Researcher: The target is a PadR family transcriptional regulator from the Terrabacteria group, possibly just one domain of it: MSATPPLTPAVFHILLALSSGERHGYGIMKQVESDTQGKVTMGPGTLYGSLKRMLDAGLVRESDKRVDPEMDDERRIYYQITGVGTQALNVELERYKRIVTLAQERKLYPKTYSL

The starting design is an 87-residue minibinder: HRELREELERVRNPKDLRAYLKEAYRRSPEFIRAFFAADAEDAADVPAEEFDEAFELFMRPDNFDDFMNSEEGFRQVLKQLAEVLEQ

In silico complex, binder last:
Amino acid sequence: MSATPPLTPAVFHILLALSSGERHGYGIMKQVESDTQGKVTMGPGTLYGSLKRMLDAGLVRESDKRVDPEMDDERRIYYQITGVGTQALNVELERYKRIVTLAQERKLYPKTYSL
Amino acid sequence: HRELREELERVRNPKDLRAYLKEAYRRSPEFIRAFFAADAEDAADVPAEEFDEAFELFMRPDNFDDFMNSEEGFRQVLKQLAEVLEQ
């Protein structure tokens, strides 16, 4: 009915990285790496391919920055999560929360003693 | 590709890297595709049209310079390219 389809892993991680503030592309990649303790490392293609789709879907937006070669001003393109993006992120987080709860009820979620 | 590997070793700065990537894409799209899909095991599949668009977005000067203005970012891209070439 009004179910939101699952986010791809790249889209989820990018939204999560942007949930704490706008970031330029490299900053997003570093935050995703940090958020996943190095287990997810995006290449530029995955990053910018996902960003293109997210821009088209309205999940994120670019800052209105223009590079003027005559000004010698090194401005970066920053991306920020939108209200639509925030809603999508929250729905996905709730889905994960329910899955973990279910796994615990079914004793499938292992208790990680050293983690 | 021996030639792509040797040419990569001569890349010393972001301008060289940008030229390298443009030429490498023209000569071997599958190499650049592999580089762009570094974690293919969990990455979403990228159709050919989206691959071209992703490459073009990354290669926009503002995006490219942002990624390469960090010494760490520049080195990371060189390392990832070299890793793809060693396969």

How does it sit on the target?

Modeller: Nothing here is measured in a lab; the structures and the effect of each substitution are all computer predictions. The binder's F35, F36, L57, F58 and F67, from helices 3 to 5, cover the target helix carrying P44, G45 and Y48. Binder D66 hydrogen-bonds to the target's H24 and the backbone of G25 and Y26, and pairs with its R76. Binder R60 and E72 form salt bridges with target E62 and K30. All substitutions are in the binder, and each design is compared with the reference, the best design so far.

Researcher: If A37E is made, does binding suffer?

Modeller: No, it is predicted to hold steady. Neither side chain at this helix 3 position keeps contact with the target. Binder D39 gains a hydrogen bond to target T46, and binder L57 reaches target L51, to no evident benefit. The reference stays.

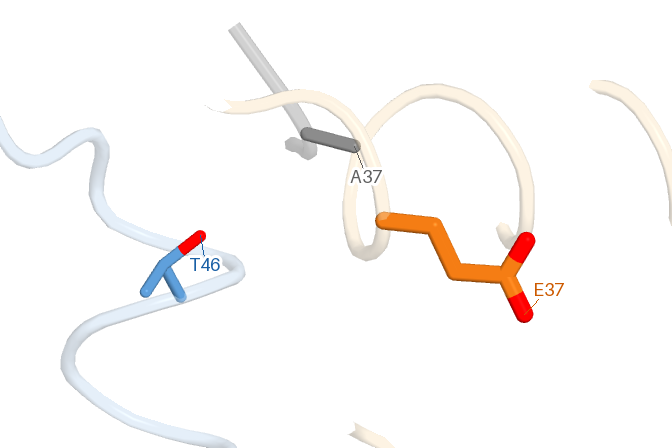
A37E near target T46, with the old side chain gray, the new one orange and target residues blue. The close-ups each come from a single predicted structure, whose polar contacts are dashed; the description keeps to bonds found in a majority of the models.

Researcher: Does N69T leave the binder binding any differently?

Modeller: Yes, more strongly in the prediction, and this becomes the reference. Asparagine and threonine in helix 5 both only graze target R76, so the contacts don't explain the gain.

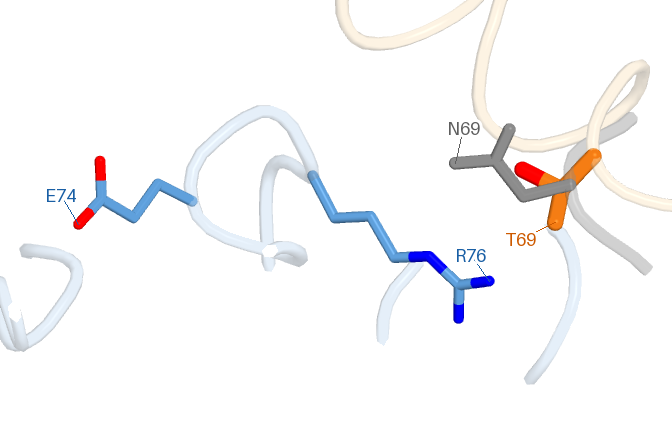
N69T with target E74 and R76.

Researcher: Tell me what F36Y+F58Q+E72R+Q76N does to affinity.

Modeller: It lowers predicted affinity, and the binder has no reliable placement. In the reference, binder F36 lies on target G45, F58 on target P44 and Y48, and Q76 on target M29, while E72 bonds to target Y26 and K30. Polar groups on the nonpolar patch could hurt, as could arginine facing lysine, but I can't separate them. None is kept.

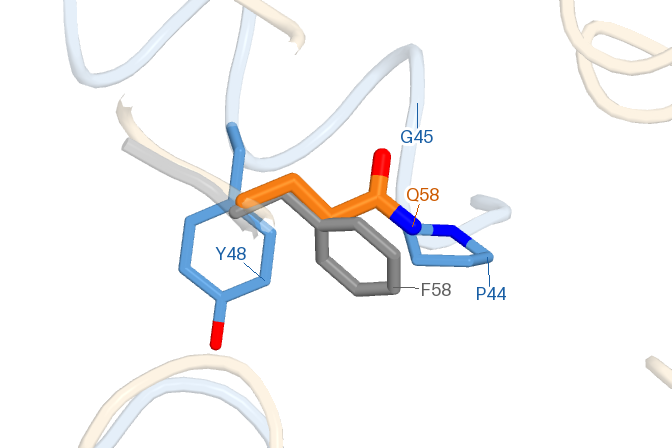
F58Q with target P44, G45 and Y48.

Researcher: If F58Y is made alone, does binding suffer?

Modeller: Yes, it is predicted to suffer badly, with no dependable pose left. The phenylalanine in helix 4 rests against target P44 and Y48. Tyrosine adds only a hydroxyl, so I infer that this spot lacks either the room or a partner for a polar group. F58 stays.

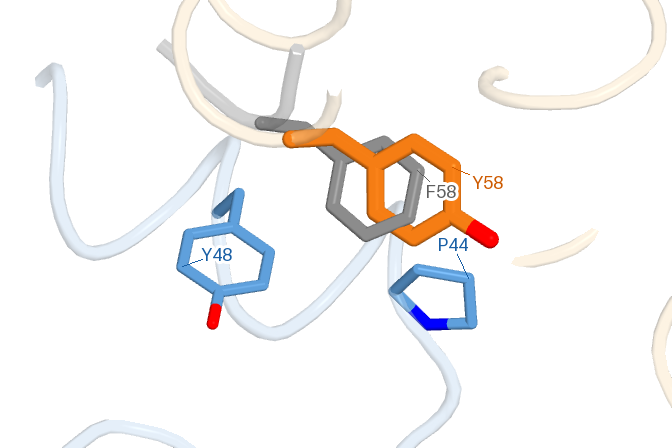
F58Y with target P44 and Y48.

Researcher: Does E72D change how it binds?

Modeller: Yes, the modelled binding is weaker. From helix 6, the glutamate hydrogen-bonds to target Y26 and pairs with target K30. Aspartate holds neither contact, and binder F67 comes off target L47. The charge is the same, so the shorter side chain probably just cannot reach. We keep E72.

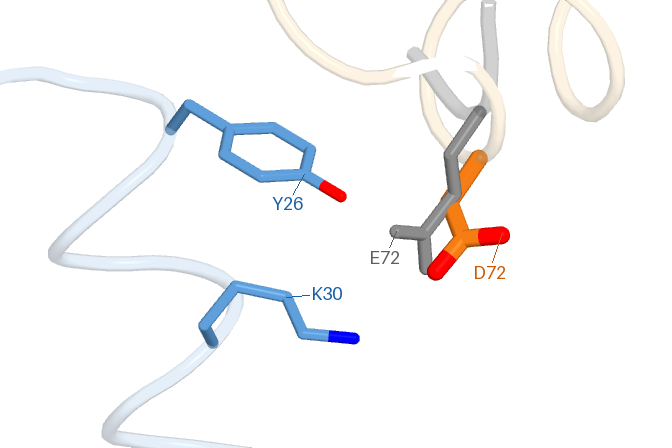
E72D with target Y26 and K30.

Researcher: What does T69R do to affinity?

Modeller: It leaves predicted affinity about unchanged. Threonine skims target R76, whereas arginine lies against it and brings two positive charges together. The extra packing and the repulsion may cancel. The reference keeps T69.

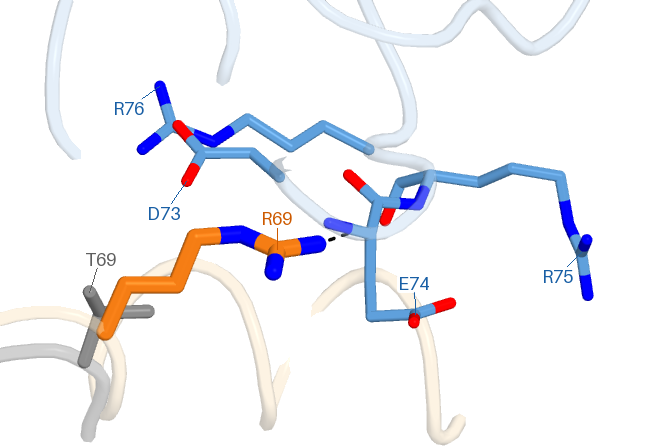
T69R with target D73, E74, R75 and R76.

Researcher: If we make D39Y+F58V+D66N+E72R, does binding suffer?

Modeller: Yes, severely by prediction, and the design has no trustworthy pose. It removes the acids with which binder D39 bonds to target T46, D66 to target R76 and E72 to target K30, and it shrinks the side chain covering target P44 and Y48. Any of these could matter, and all are discarded.

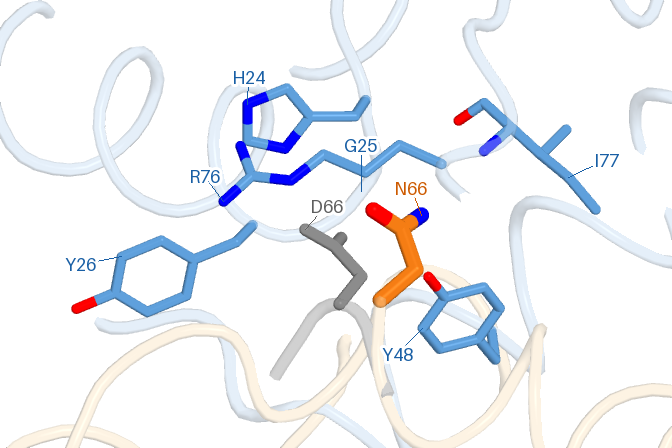
D66N, with the variant laid onto the earlier design's pose, beside target H24, G25, Y26, Y48, R76 and I77.

Researcher: Does E53M bind any differently from the reference?

Modeller: Yes, it is expected to bind more weakly. This helix 4 glutamate packs against target K52 and forms a salt bridge with it, despite sitting near the negative target D56. Methionine keeps only the packing, suggesting that the charge pair is worth more than relief from the repulsion. E53 stays.

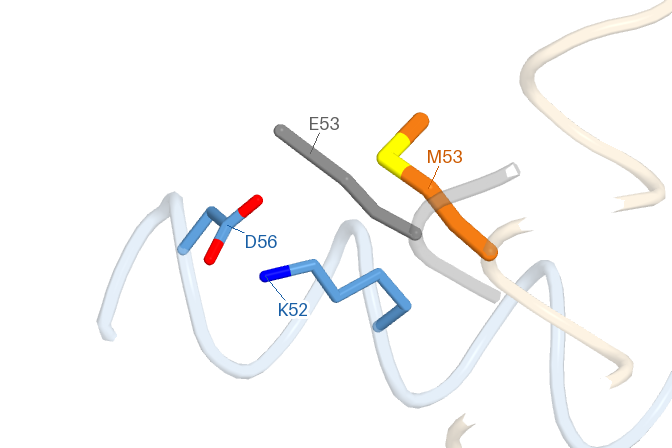
E53M with target K52 and D56.

Researcher: Tell me what V46L+L57H+D62Y+N63P does to affinity.

Modeller: It lowers computed affinity sharply, leaving the pose uncertain. In the reference, binder V46 hardly meets the target, but L57 covers target Y48, L51 and K52, D62 touches target R75 and I77, and N63 hydrogen-bonds to target Y79. Proline would remove that bond and might distort helix 5, though nothing isolates it. The reference stands.

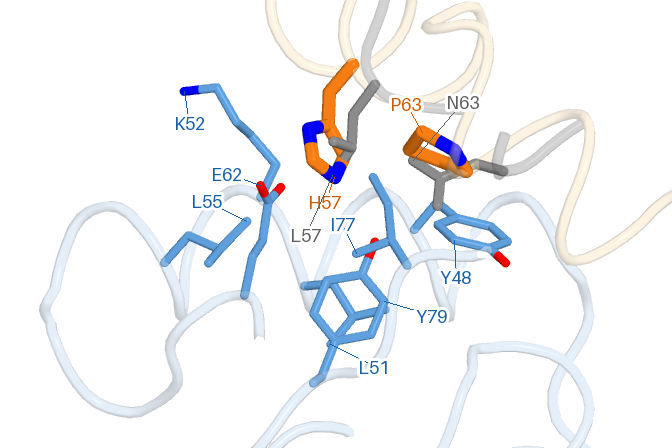
L57H and N63P with target Y48, L51, K52, L55, E62, I77 and Y79.

Researcher: If E50Q is made, does binding suffer?

Modeller: No, it is actually predicted to improve, giving a new reference. Glutamine in helix 4 still lies against target R53 but gives up the salt bridge, and binder D39 loses a backbone bond to target T46. In exchange, binder F36 packs against target Y48, binder N63 hydrogen-bonds to that tyrosine, and binder Q80 bonds to the backbone of target G45. A small reseating may be worth more than the charge pair.

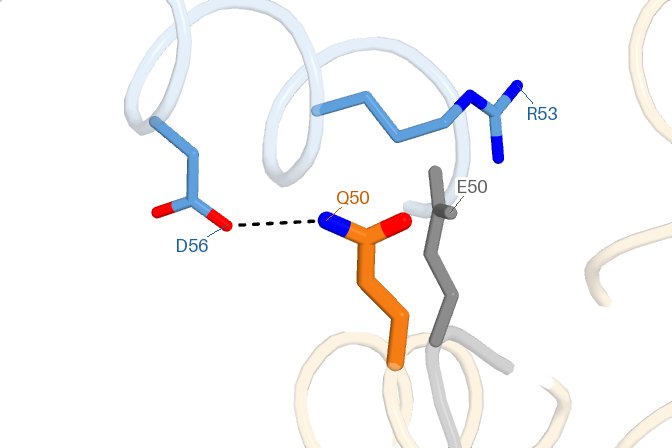
E50Q with target R53 and D56.

Researcher: Does D66Y make any difference to binding?

Modeller: Yes, predicted binding is far weaker. Tyrosine in helix 5 still bonds to target H24 and touches R76, but loses the salt bridge and the bonds to the backbone of target G25 and Y26. Binder F36 and F67 also leave target Y48. A compact carboxylate can accept hydrogen bonds from neighbouring backbone amides, which a bulky ring presumably cannot copy. D66 stays.

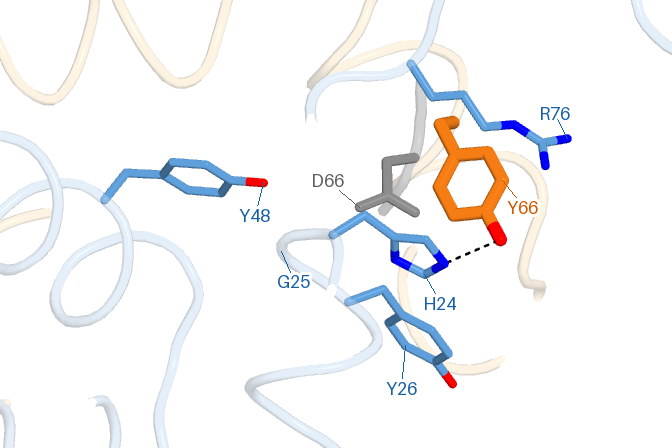
D66Y with target H24, G25, Y26, Y48 and R76.

Researcher: What does N13S+Q50E+R60K+T69N do to affinity?

Modeller: It lowers it in the prediction. Binder position 13 stays off the interface, K60 preserves the salt bridge to target E62, and E50 still touches target R53. However, binder F36 and N63 lose their recent gains at target Y48, and binder F35 leaves target G45. Undoing both accepted substitutions is a plausible cause, though the other two may contribute. The reference is unchanged.

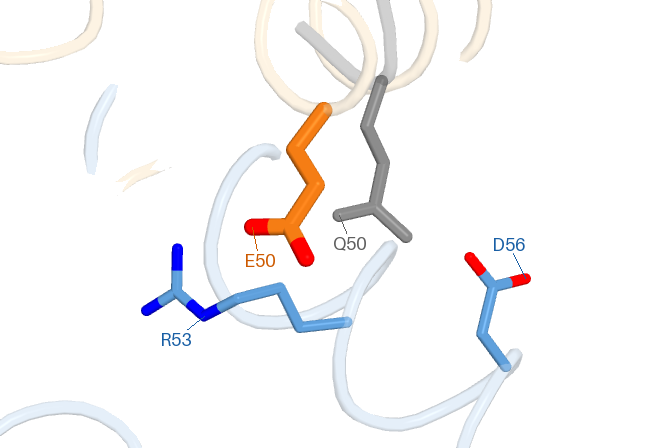
Q50E with target R53 and D56.

Researcher: If E53I is made, does binding suffer?

Modeller: Yes, heavily, as modelled, and no reliable pose remains. Like methionine, isoleucine cannot pair with target K52. Its branching near the backbone may also fit helix 4 less well, which could explain the larger loss. We keep the glutamate.

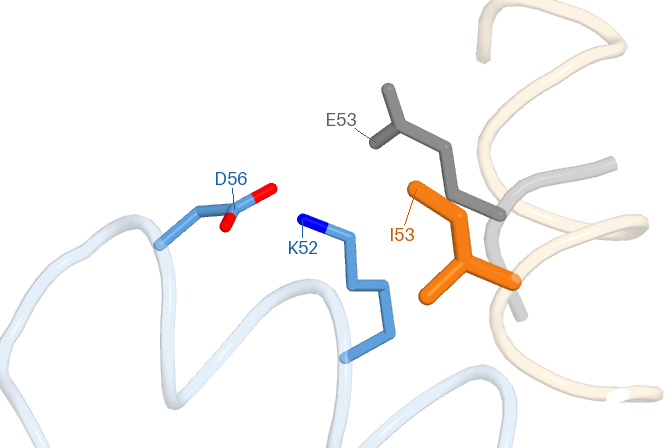
E53I with target K52 and D56.

Researcher: Does D42Y+A54I+D66Y+E72I bind any differently?

Modeller: Yes, far more weakly by prediction, with no settled placement. Binder D42 has no lasting contact to lose, but A54 sits against target K52, and E72 bonds to target Y26 and K30. D66Y is very costly alone, so it could account for this without telling us much about the others. None is carried forward.

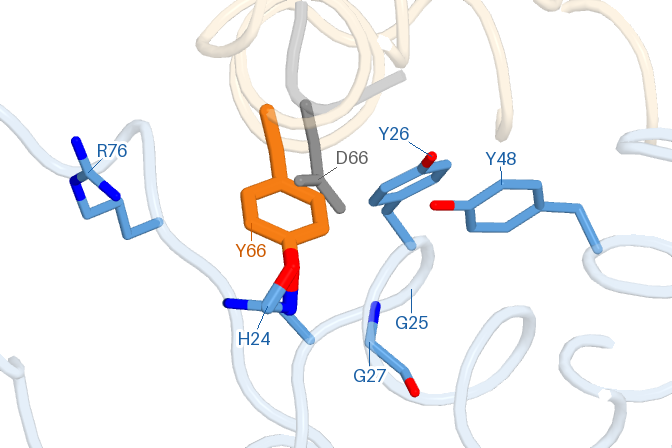
D66Y with target H24, G25, Y26, G27, Y48 and R76.

Researcher: Tell me what V46T+L57Y+F67Y+G73V does to affinity.

Modeller: It raises predicted affinity greatly, and this becomes the reference. Binder Y57 keeps leucine's contacts with target Y48 and K52, reaches target L55, and hydrogen-bonds to target E62 and Y79. Binder Y67 gives up target G25 and Y26 but stays on M29, P44, L47 and Y48, adding G43 and a bond to the M42 backbone. Binder V73 packs against target Y26, which glycine only brushed. Binder position 46 makes no lasting contact either way.

Elsewhere, binder D39 gains backbone bonds with target T46, while binder Q50 leaves target R53. Both new tyrosines find partners for their hydroxyls, which probably helps, but no single substitution can take the credit.

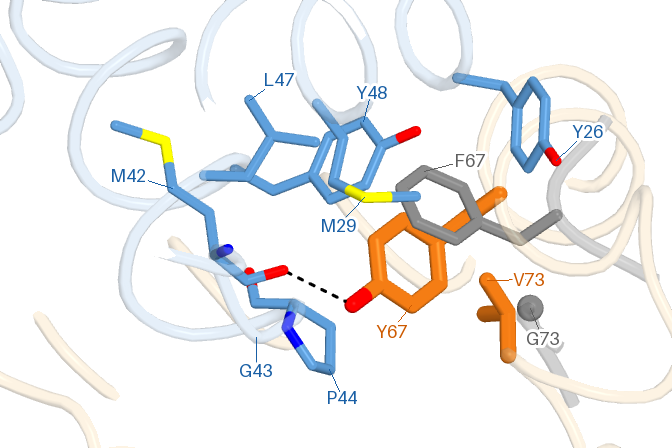
F67Y and G73V with target Y26, M29, M42, G43, P44, L47 and Y48.

Researcher: If D39Y is made on that reference, does binding suffer?

Modeller: Yes, it is expected to weaken. From helix 3, the aspartate hydrogen-bonds to the backbone of target G43 and T46 and to the T46 side chain. Tyrosine retains only the bond made by the binder's own backbone. Aspartate probably caps the start of the target helix, where exposed amides favor a small, negative acceptor. D39 stays.

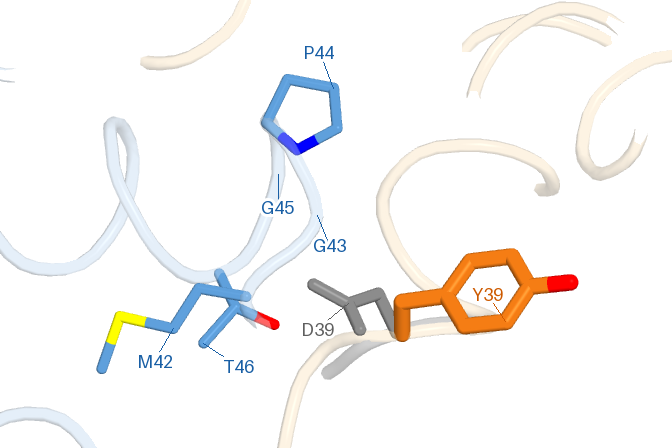
D39Y with target M42, G43, P44, G45 and T46.

Researcher: Does Y67W change binding?

Modeller: Yes, the computed binding is much weaker. Tryptophan covers the same target residues and adds Y26, but loses the bond to the target M42 backbone. Although binder D66 gains a bond to target Y48, binder F36, D39 and E41 lose contacts with target P44, T46 and A10 respectively. The larger ring may be nudging helix 3 and its following loop away. Y67 stays.

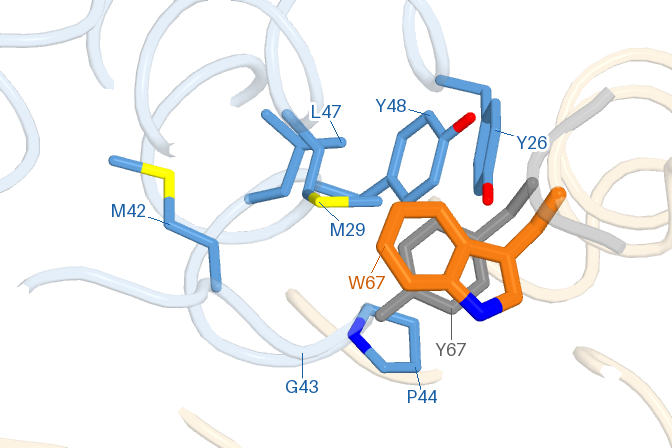
Y67W with target Y26, M29, M42, G43, P44, L47 and Y48.

Researcher: Which design is best overall?

Modeller: The one carrying V46T+E50Q+L57Y+F67Y+N69T+G73V, predicted to bind far better than the start, with a confidently modelled interface: HRELREELERVRNPKDLRAYLKEAYRRSPEFIRAFFAADAEDAADTPAEQFDEAFEYFMRPDNFDDYMTSEEVFRQVLKQLAEVLEQ

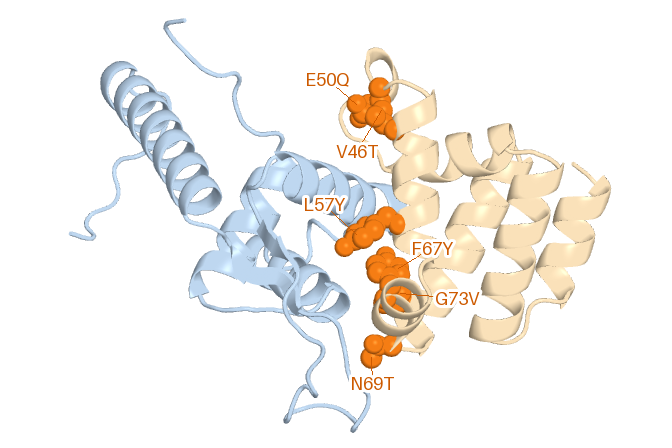
The final complex, with the target pale blue, the binder pale orange and side chains that differ from the start as orange spheres.

Researcher: So what does this target want from a binder?

Modeller: The predictions favor an aromatic core around target P44 and Y48, built from binder F35, F36, F58, Y57 and Y67. They favor phenylalanine at 58 and tyrosines at 57 and 67, where each hydroxyl has a partner, with valine at 73 against target Y26, though those last three are only tested as part of a group. Beside the core, they favor aspartates at binder 39 and 66 to grip the target's backbone.

At the edges, they favor neutral glutamine at binder 50, threonine at 69, and glutamates at 53 and 72, although the salt bridges of those glutamates with target K52 and K30 no longer show in the final model. They argue against a hydroxyl at 58, tryptophan at 67, bulky rings in place of either aspartate, nonpolar side chains at 53 and a shorter acid at 72.